The starting design is an 87-residue minibinder directed at ribonuclease HI from Burkholderiales, an enzyme that cleaves the RNA of RNA–DNA hybrids.

Target sequence: MAQHPTLPVAQPAPPGLWVIHCDGSAIPNPGRMGLGATLLAPDGQQHSLSLTSSLVGCNNEAELRALIAALQHAHALGARAVAVYSDSTILIEQLQPPQQDKRAPAPIARLAEWFDNARAWLARFDSVQLQWIPRHRNSAADTLARAALGAPAKVAQHPSHKKKKR

Starting design: QPDAPIWLRVRFSDGSQVYQLFKVESARAALQAALAAGGAPPRSIEVSVETDEQRETLARVLERAIREADDPAERRQLREALARLRQ

Computed backbone of the complex, before any changes:
């Protein structure tokens, strides 16, 4: 069985890491919101979200709602560990505990509620990574958000990006 | 009402950064995951907790991880996280 001294106590089960790219757009801003996300499961299967909201909102609200929708979907599929990529610096900076970075501009009161909701969803996972990426590295999620609103994709290779290449 | 998450931030030498949210008992694995998320050497580690109880518990978890770590680079990173937790 063990050929070296085993140290084996409580070795964790391997967590399946889900990779999420999310983006939201209000067109016009403010206006109808499109919510886009790609989710890559640990088994290599890709999922896509392309949703609209019945509410009028701003780009920042659309970004938050896209994140929430992606987390809800990943959680429903059994995800416990996620890595989230977003091109919104406000989203990334505001989701950390607010006591250190008080320079966050949040002029709309209902954004505070959406940030609280997002943090509540993040807390349901065993592990969450949040990373900012530049917009050109987030094109699949952007395409899905714009497609939900009927807007043309900028670099839309969405179906081939979704293919099971891994 | 959900349990307040603990977070850490790793800034990398290429200007990128990751925010890693985690439960206190998983702090060692969370730090390793955050460090692995970047493609460049880490430059700094920052830790934030909401309560003194979380701070004390996290400090104990980090101290244990430092004692158990075999990799000198991991040990240094764990020590940095502990130092930043304590200011």

Every structure and every change in binding described here is computed, not measured.

The binder lays its second strand alongside a strand of the target, with backbone hydrogen bonds from binder Tyr19 to target Leu130 and from binder Leu21 to target Val128. On one face of this pairing, Tyr19 rests against target Ile92 and Gln96, and Leu21 against target Leu122 and Val128. On the other, binder Val18 meets target Gln129 and Gln131, while binder Gln20 hydrogen-bonds to target Ser127, Gln129 and the backbone of Val128. Trp7, on the binder's first strand, covers target loop residues Gln96 and Pro97, and the backbone of Ala33, in its first helix, bonds to target Gln129.

Each candidate is compared with the working design, the best one up to that point. All edits are to the binder.

## Candidate 1: position 21

The edit p.Leu21Phe has no appreciable effect on predicted binding to the target. Phenylalanine keeps the backbone bond to target Val128 and the contact with Leu122, and trades side-chain packing on Val128 for Pro97 and Leu130. The pairing extends to binder Lys23 and target Asp126, but binder Gln20 loses its bond to the target backbone. The larger ring appears to rearrange contacts without net benefit, and leucine stays.

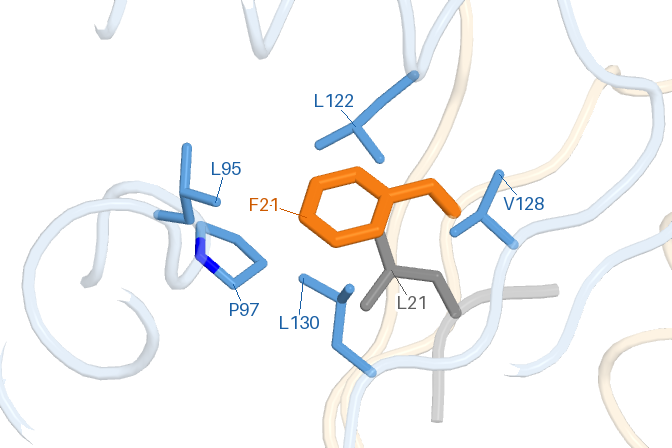
The edit p.Leu21Phe, with the old side chain in gray, the new one in orange, and target residues including Pro97, Leu122 and Leu130 in blue. Here and below, any dashes link polar atoms that lie close in one sampled model; some don't hold up in repeat predictions, and the text doesn't count them.

## Candidate 2: positions 17 and 50

Binding after p.Gln17Ala/p.Glu50Tyr is predicted to be weaker. Gln17, on the binder's second strand, only grazes target Leu130 and Gln131, and Glu50, in a binder loop, has no lasting contact. The variant cannot be placed on the target with confidence, so contacts do not show which edit is responsible.

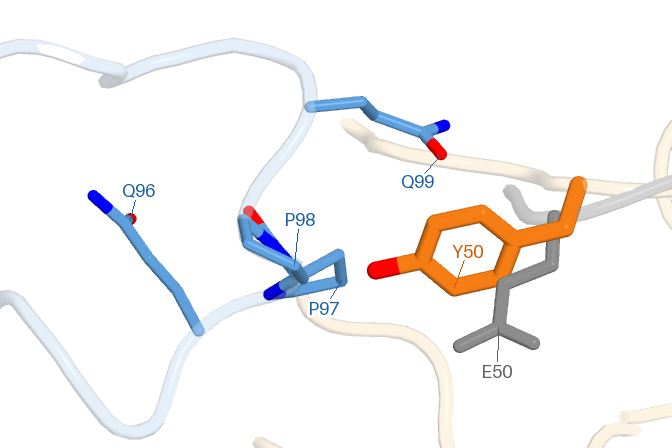
The edit p.Glu50Tyr, overlaid on the working design's pose, with target Gln96, Pro97, Pro98 and Gln99.

## Candidate 3: position 50

Set against the working design, p.Glu50Met is computed to be worse. Here the loop glutamate is replaced alone, and again no reliable pose emerges. Its charge or polarity may help the binder indirectly, but direct contacts offer no explanation.

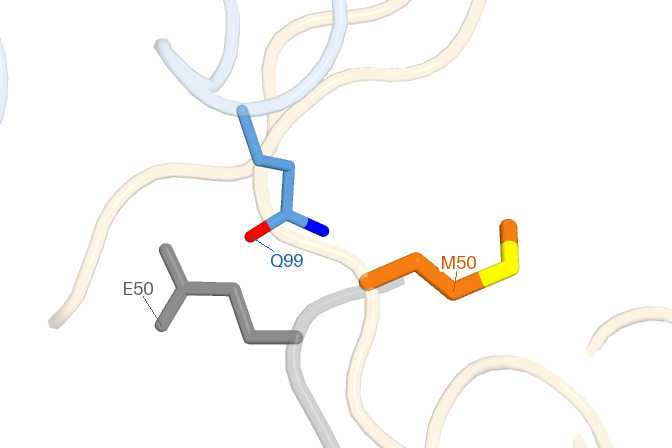
The edit p.Glu50Met, overlaid on the working design's pose, with target Gln99.

## Candidate 4: position 19

Incorporating p.Tyr19Ile is expected to leave affinity about unchanged. The shorter side chain gives up target Ile92 but still touches Gln96, and the backbone bond to Leu130 holds. The pose shifts, bringing hydrogen bonds from binder Arg9 to target Gln96 and from binder Lys23 to target Asp126, while binder Gln20 releases the target backbone. These changes may offset one another, and the edit is not adopted here.

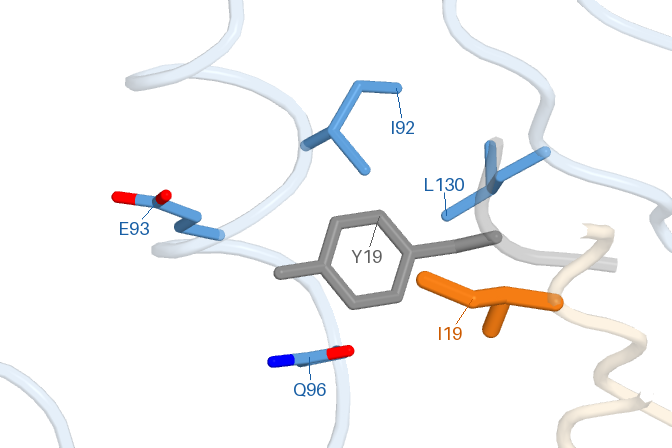
The edit p.Tyr19Ile, with target Ile92, Glu93, Gln96 and Leu130.

## Candidate 5: positions 18 and 20

The p.Val18His/p.Gln20Leu variant is predicted to bind less avidly than the working design. Both original residues face the polar side of the target strand, made up of Ser127, Gln129 and Gln131. Leucine cannot form glutamine's side-chain hydrogen bonds, and histidine is bulkier than valine and less inclined to form a strand. Either could matter, but the variant has no dependable pose and the edits are not separated.

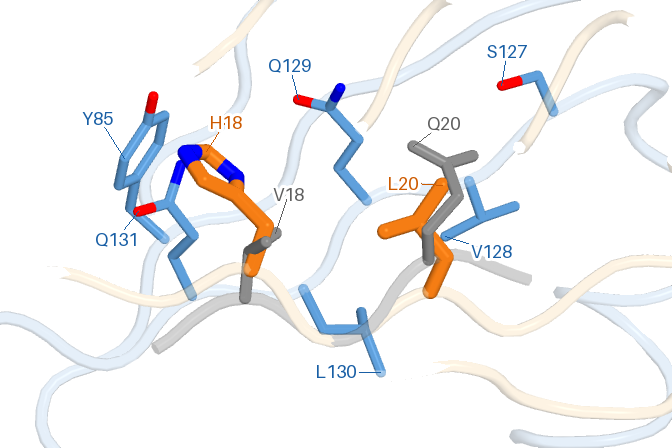
The edits p.Val18His/p.Gln20Leu, overlaid on the working design's pose, with target Tyr85 and Ser127 through Gln131.

## Candidate 6: positions 22 and 50

Versus the working design, p.Phe22Met/p.Glu50Asp is modelled as the weaker binder. Phe22, at the end of the binder's second strand, only brushes target Asp126 beforehand, and the variant's placement is uncertain. Aspartate preserves the charge at position 50, so the cost could lie in its shorter reach, in the loss of the aromatic ring at 22, or in both.

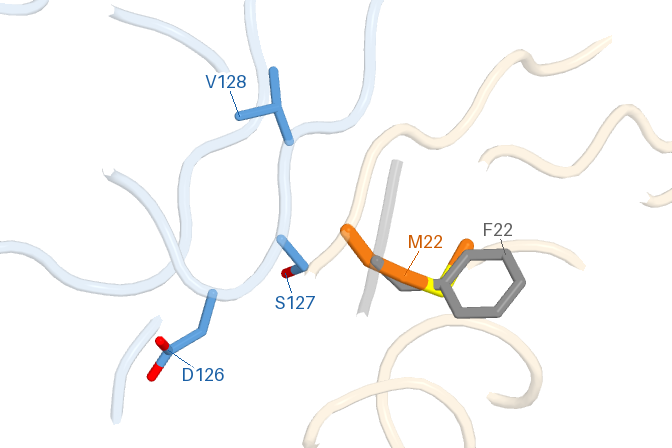
The edit p.Phe22Met, with target Asp126, Ser127 and Val128.

## Candidate 7: position 34

The edit p.Ala34Leu is predicted to be unfavorable against this target. Ala34 lies in the binder's first helix, just within reach of target Gln129. Leucine may be too large for this spot, although without a trustworthy pose any crowding remains an inference. The starting design is still the working design.

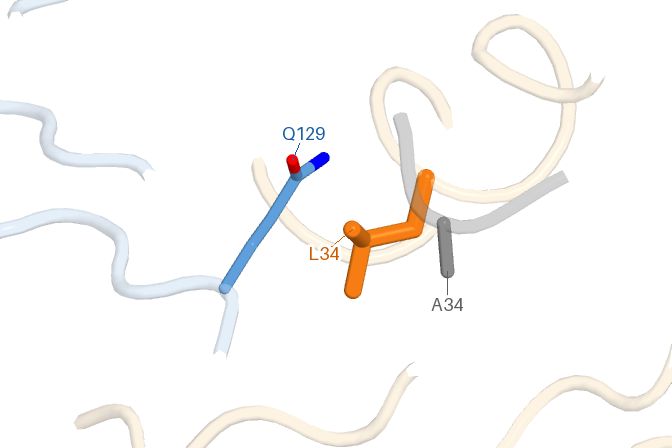
The edit p.Ala34Leu, overlaid on the working design's pose, with target Gln129.

## Candidate 8: positions 21 and 58

Predicted binding after p.Leu21Val/p.Leu58Met is far stronger, and both edits enter the working design. Val21 keeps the backbone bond to target Val128 but lacks leucine's packing on Leu122 and Val128. Farther along, binder Phe22 settles against target Ser127, and binder Lys23 meets target Phe125 and bonds to the backbone of Arg124. Binder Gln20 loses its bond to the target backbone.

Valine is β-branched and favors strand geometry, which may help this end of the strand lie against the target. Position 58, in the binder's second helix, makes no steady target contact with either side chain but could act through the fold. Neither edit can be credited alone.

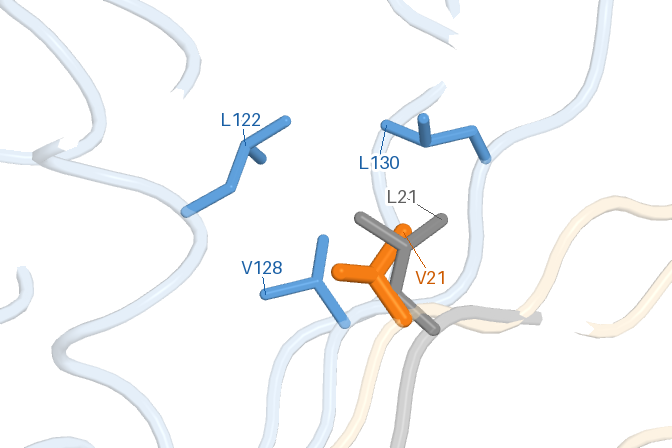
The edit p.Leu21Val, with target Leu122, Val128 and Leu130.

## Candidate 9: position 19

Compared with the new working design, p.Tyr19Ile is computed to be better, and it is carried forward. Isoleucine gives up tyrosine's packing and hydrogen bond with target Gln96, but retains the nonpolar contacts with Ile92 and Leu130 and the backbone pairing. Binder Arg9 now bonds to the backbone of target Ile92 and Leu95, and binder Trp7 reaches target Arg119.

The smaller residue plausibly lets the first strand approach the target more closely. The same edit is neutral in candidate 4, so its value depends on the residues that accompany it.

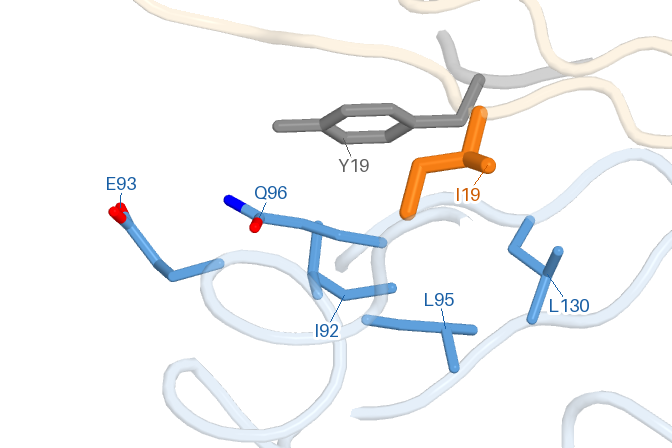
The edit p.Tyr19Ile, with target Ile92, Leu95, Gln96 and Leu130.

## Candidate 10: position 20

Incorporating p.Gln20Ser is not expected to alter affinity appreciably. Serine loses glutamine's hydrogen bonds to target Ser127 and Gln129 and scarcely reaches the target strand. Target Gln129 also switches its backbone partner from binder Ala33 to Ala34. The lost side-chain bonds seem to be worth little, perhaps because water can replace them. Gln20 is retained.

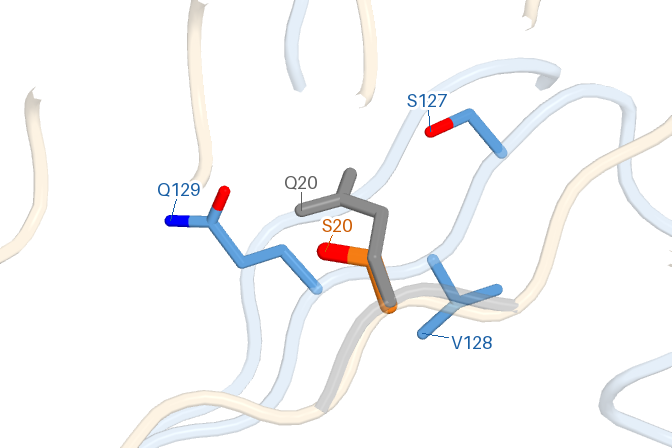
The edit p.Gln20Ser, with target Ser127, Val128 and Gln129.

## Candidate 11: position 19

The p.Ile19Arg variant is predicted to bind far less avidly than the working design. Packing against target Ile92 and Leu130 disappears, along with the backbone bond to Leu130, and arginine makes only glancing contacts. Binder Arg9 also loses its bond to target Leu95. A long, charged side chain apparently cannot occupy this nonpolar patch, and the strand pairing suffers with it.

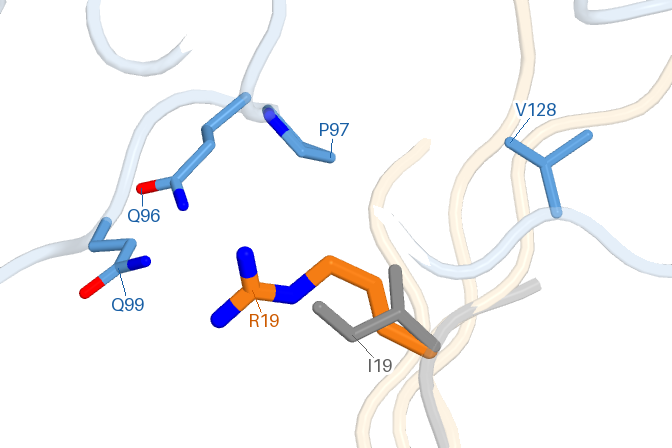
The edit p.Ile19Arg, with the earlier binder overlaid on the new pose and target Gln96, Pro97, Gln99 and Val128.

## Candidate 12: position 21

Versus the working design, p.Val21Ile is modelled as about an equally good binder. Both β-branched residues touch target Leu122 and pair with Val128, although with isoleucine present binder Trp7 loses its own contact with Leu122. The extra carbon seems to be tolerated without adding anything, and valine stays.

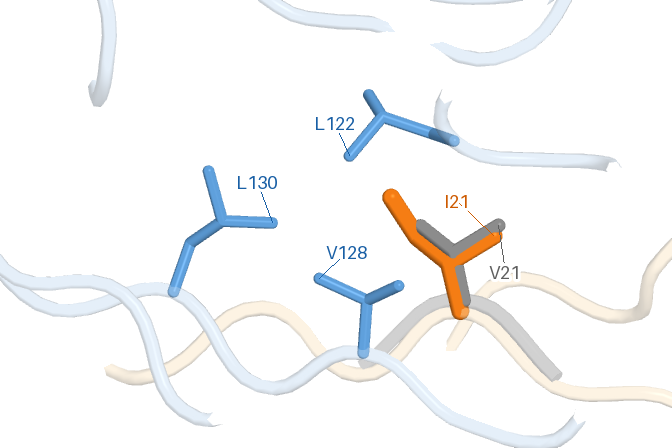
The edit p.Val21Ile, with target Leu122, Val128 and Leu130.

## Candidate 13: position 22

The edit p.Phe22His is strongly unfavorable for predicted binding. Phenylalanine lies against target Ser127, whereas histidine finds no stable partner and the binder adopts a different pose. That lost contact seems too modest to explain so large an effect. The nonpolar ring may also support the binder's own structure at the end of the strand.

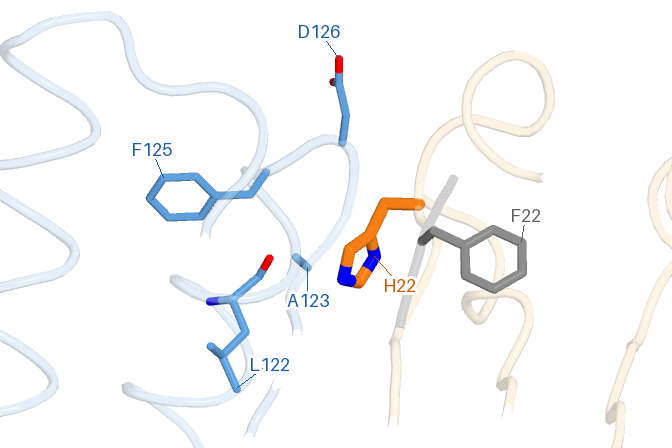
The edit p.Phe22His, with the earlier binder overlaid on the new pose and target Leu122, Ala123, Phe125 and Asp126.

## Candidate 14: position 7

Binding after p.Trp7Val is computed to be far weaker. The indole spans target loop residues Leu95, Gln96 and Pro97 and helix residues Arg119 and Leu122, while valine reaches only Pro97. As the pose shifts, binder Pro5 leaves target Ala123, and binder Arg9 exchanges its bonds to target Ile92 and Leu95 for others at Gln96 and Pro97. These evidently do not make up for a broad ring bridging loop and helix.

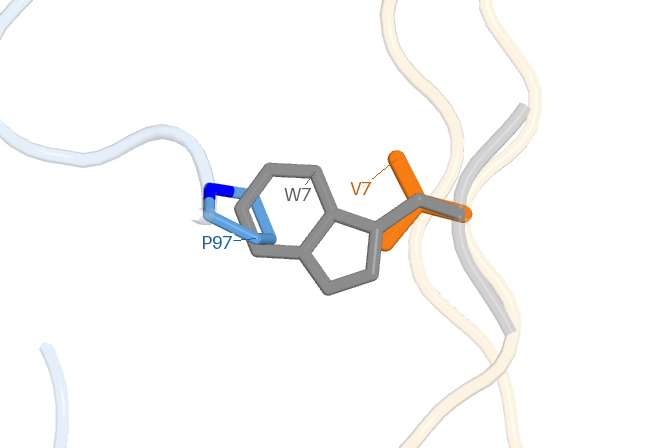
The edit p.Trp7Val, with the earlier binder overlaid on the new pose and target Pro97.

## Candidate 15: positions 33 and 37

Relative to the working design, p.Ala33Met/p.Ala37Leu is predicted to be worse. Both enlarged helix residues find partners, Met33 in target Leu17 and Leu37 in target Gln129, which Ala37 hardly touches. However, the backbone bond from position 33 to Gln129 is lost, as is the bond from binder Arg9 to target Leu95. Added bulk may disturb how the helix sits, though the share of each edit is unknown.

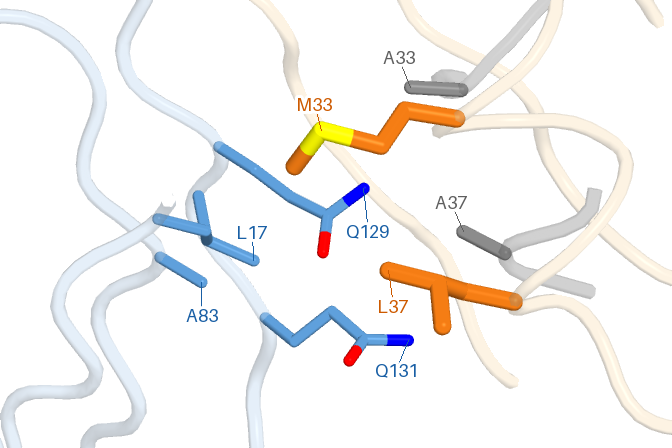
The edits p.Ala33Met/p.Ala37Leu, with target Leu17, Ala83, Gln129 and Gln131.

## Candidate 16: positions 22 and 37

Incorporating p.Phe22Asn/p.Ala37Ser is expected to reduce affinity. Asn22 stays against target Ser127 and adds a hydrogen bond to it, while Ser37 remains as peripheral as alanine. Elsewhere, binder Lys23 leaves target Phe125, and the bonds from binder Ser26 to target Asp126 and from binder Ala33 to target Gln129 disappear. The result fits a preference for phenylalanine at 22, but serine may contribute.

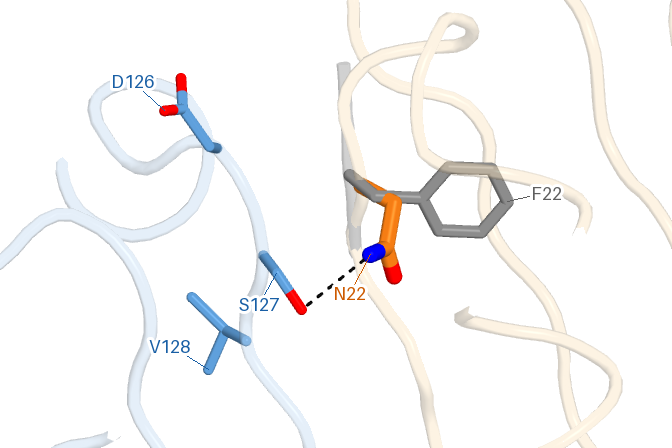
The edit p.Phe22Asn, with target Asp126, Ser127 and Val128.

## Candidate 17: positions 21 and 26

The p.Val21Ile/p.Ser26Phe variant is predicted to bind about as well as the working design. Ile21 adds packing on target Val128. In the binder loop, Phe26 replaces serine's hydrogen bond to the backbone of target Asp126 with packing against target Pro15 and Asp126. Binder Ser48 gains a bond to target Gln96, but binder Trp7 and Arg9 lose target Arg119 and Leu95, respectively. The exchanges appear to balance, and neither edit is kept.

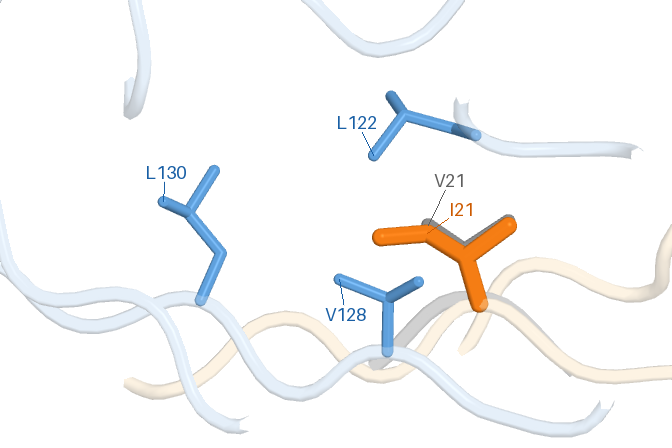
The edit p.Val21Ile, with target Leu122, Val128 and Leu130.

## Candidate 18: position 7

Versus the working design, p.Trp7Thr is modelled as much the weaker binder. Threonine, like valine, touches only target Pro97. Binder Pro5 again parts from target Ala123, and binder Arg9 from the backbone of target Ile92 and Leu95. Since a polar and a nonpolar residue of similar shape fare alike, tryptophan's size and flat surface are probably what matter.

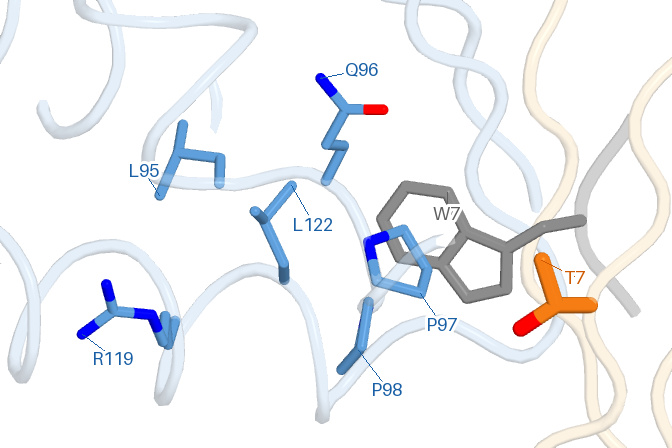
The edit p.Trp7Thr, with target Leu95 through Pro98, Arg119 and Leu122.

## The resulting design

The best design of the series is candidate 9, which carries p.Tyr19Ile/p.Leu21Val/p.Leu58Met. Its predicted binding is far better than that of the start, and its interface is modelled with confidence.

Final design: QPDAPIWLRVRFSDGSQVIQVFKVESARAALQAALAAGGAPPRSIEVSVETDEQRETMARVLERAIREADDPAERRQLREALARLRQ

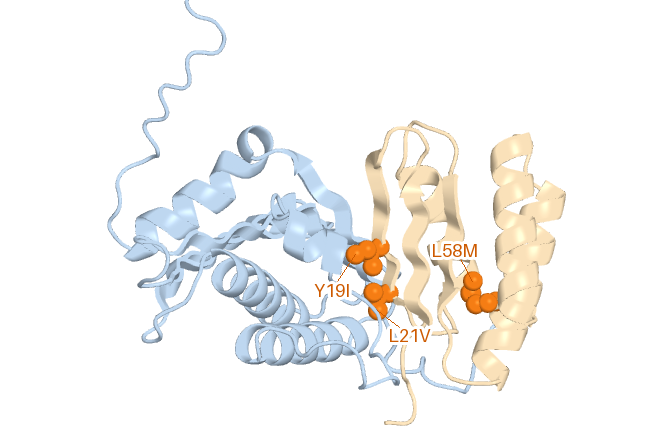
The whole final complex, with the target in pale blue, the binder in pale orange, and side chains that differ from the start as orange spheres.

The predictions favor a binder that pairs with the target's strand, joining the backbone at positions 19, 21 and 23 to target Leu130, Val128 and Asp126. Compact, β-branched nonpolar side chains suit the face toward target Ile92, Leu122 and Leu130: isoleucine at 19 and valine or isoleucine at 21, at least with Met58 present. They also favor tryptophan at 7 to bridge the target's loop and helix, with binder Arg9 nearby bonding to the target backbone, and phenylalanine at 22. Position 20 accepts glutamine or serine.

The predictions argue most strongly against a small residue at 7, arginine at 19 and histidine at 22. They also disfavor replacing binder Glu50 or enlarging the helix alanines at 33, 34 and 37, although that evidence comes from uncertain poses or combined edits.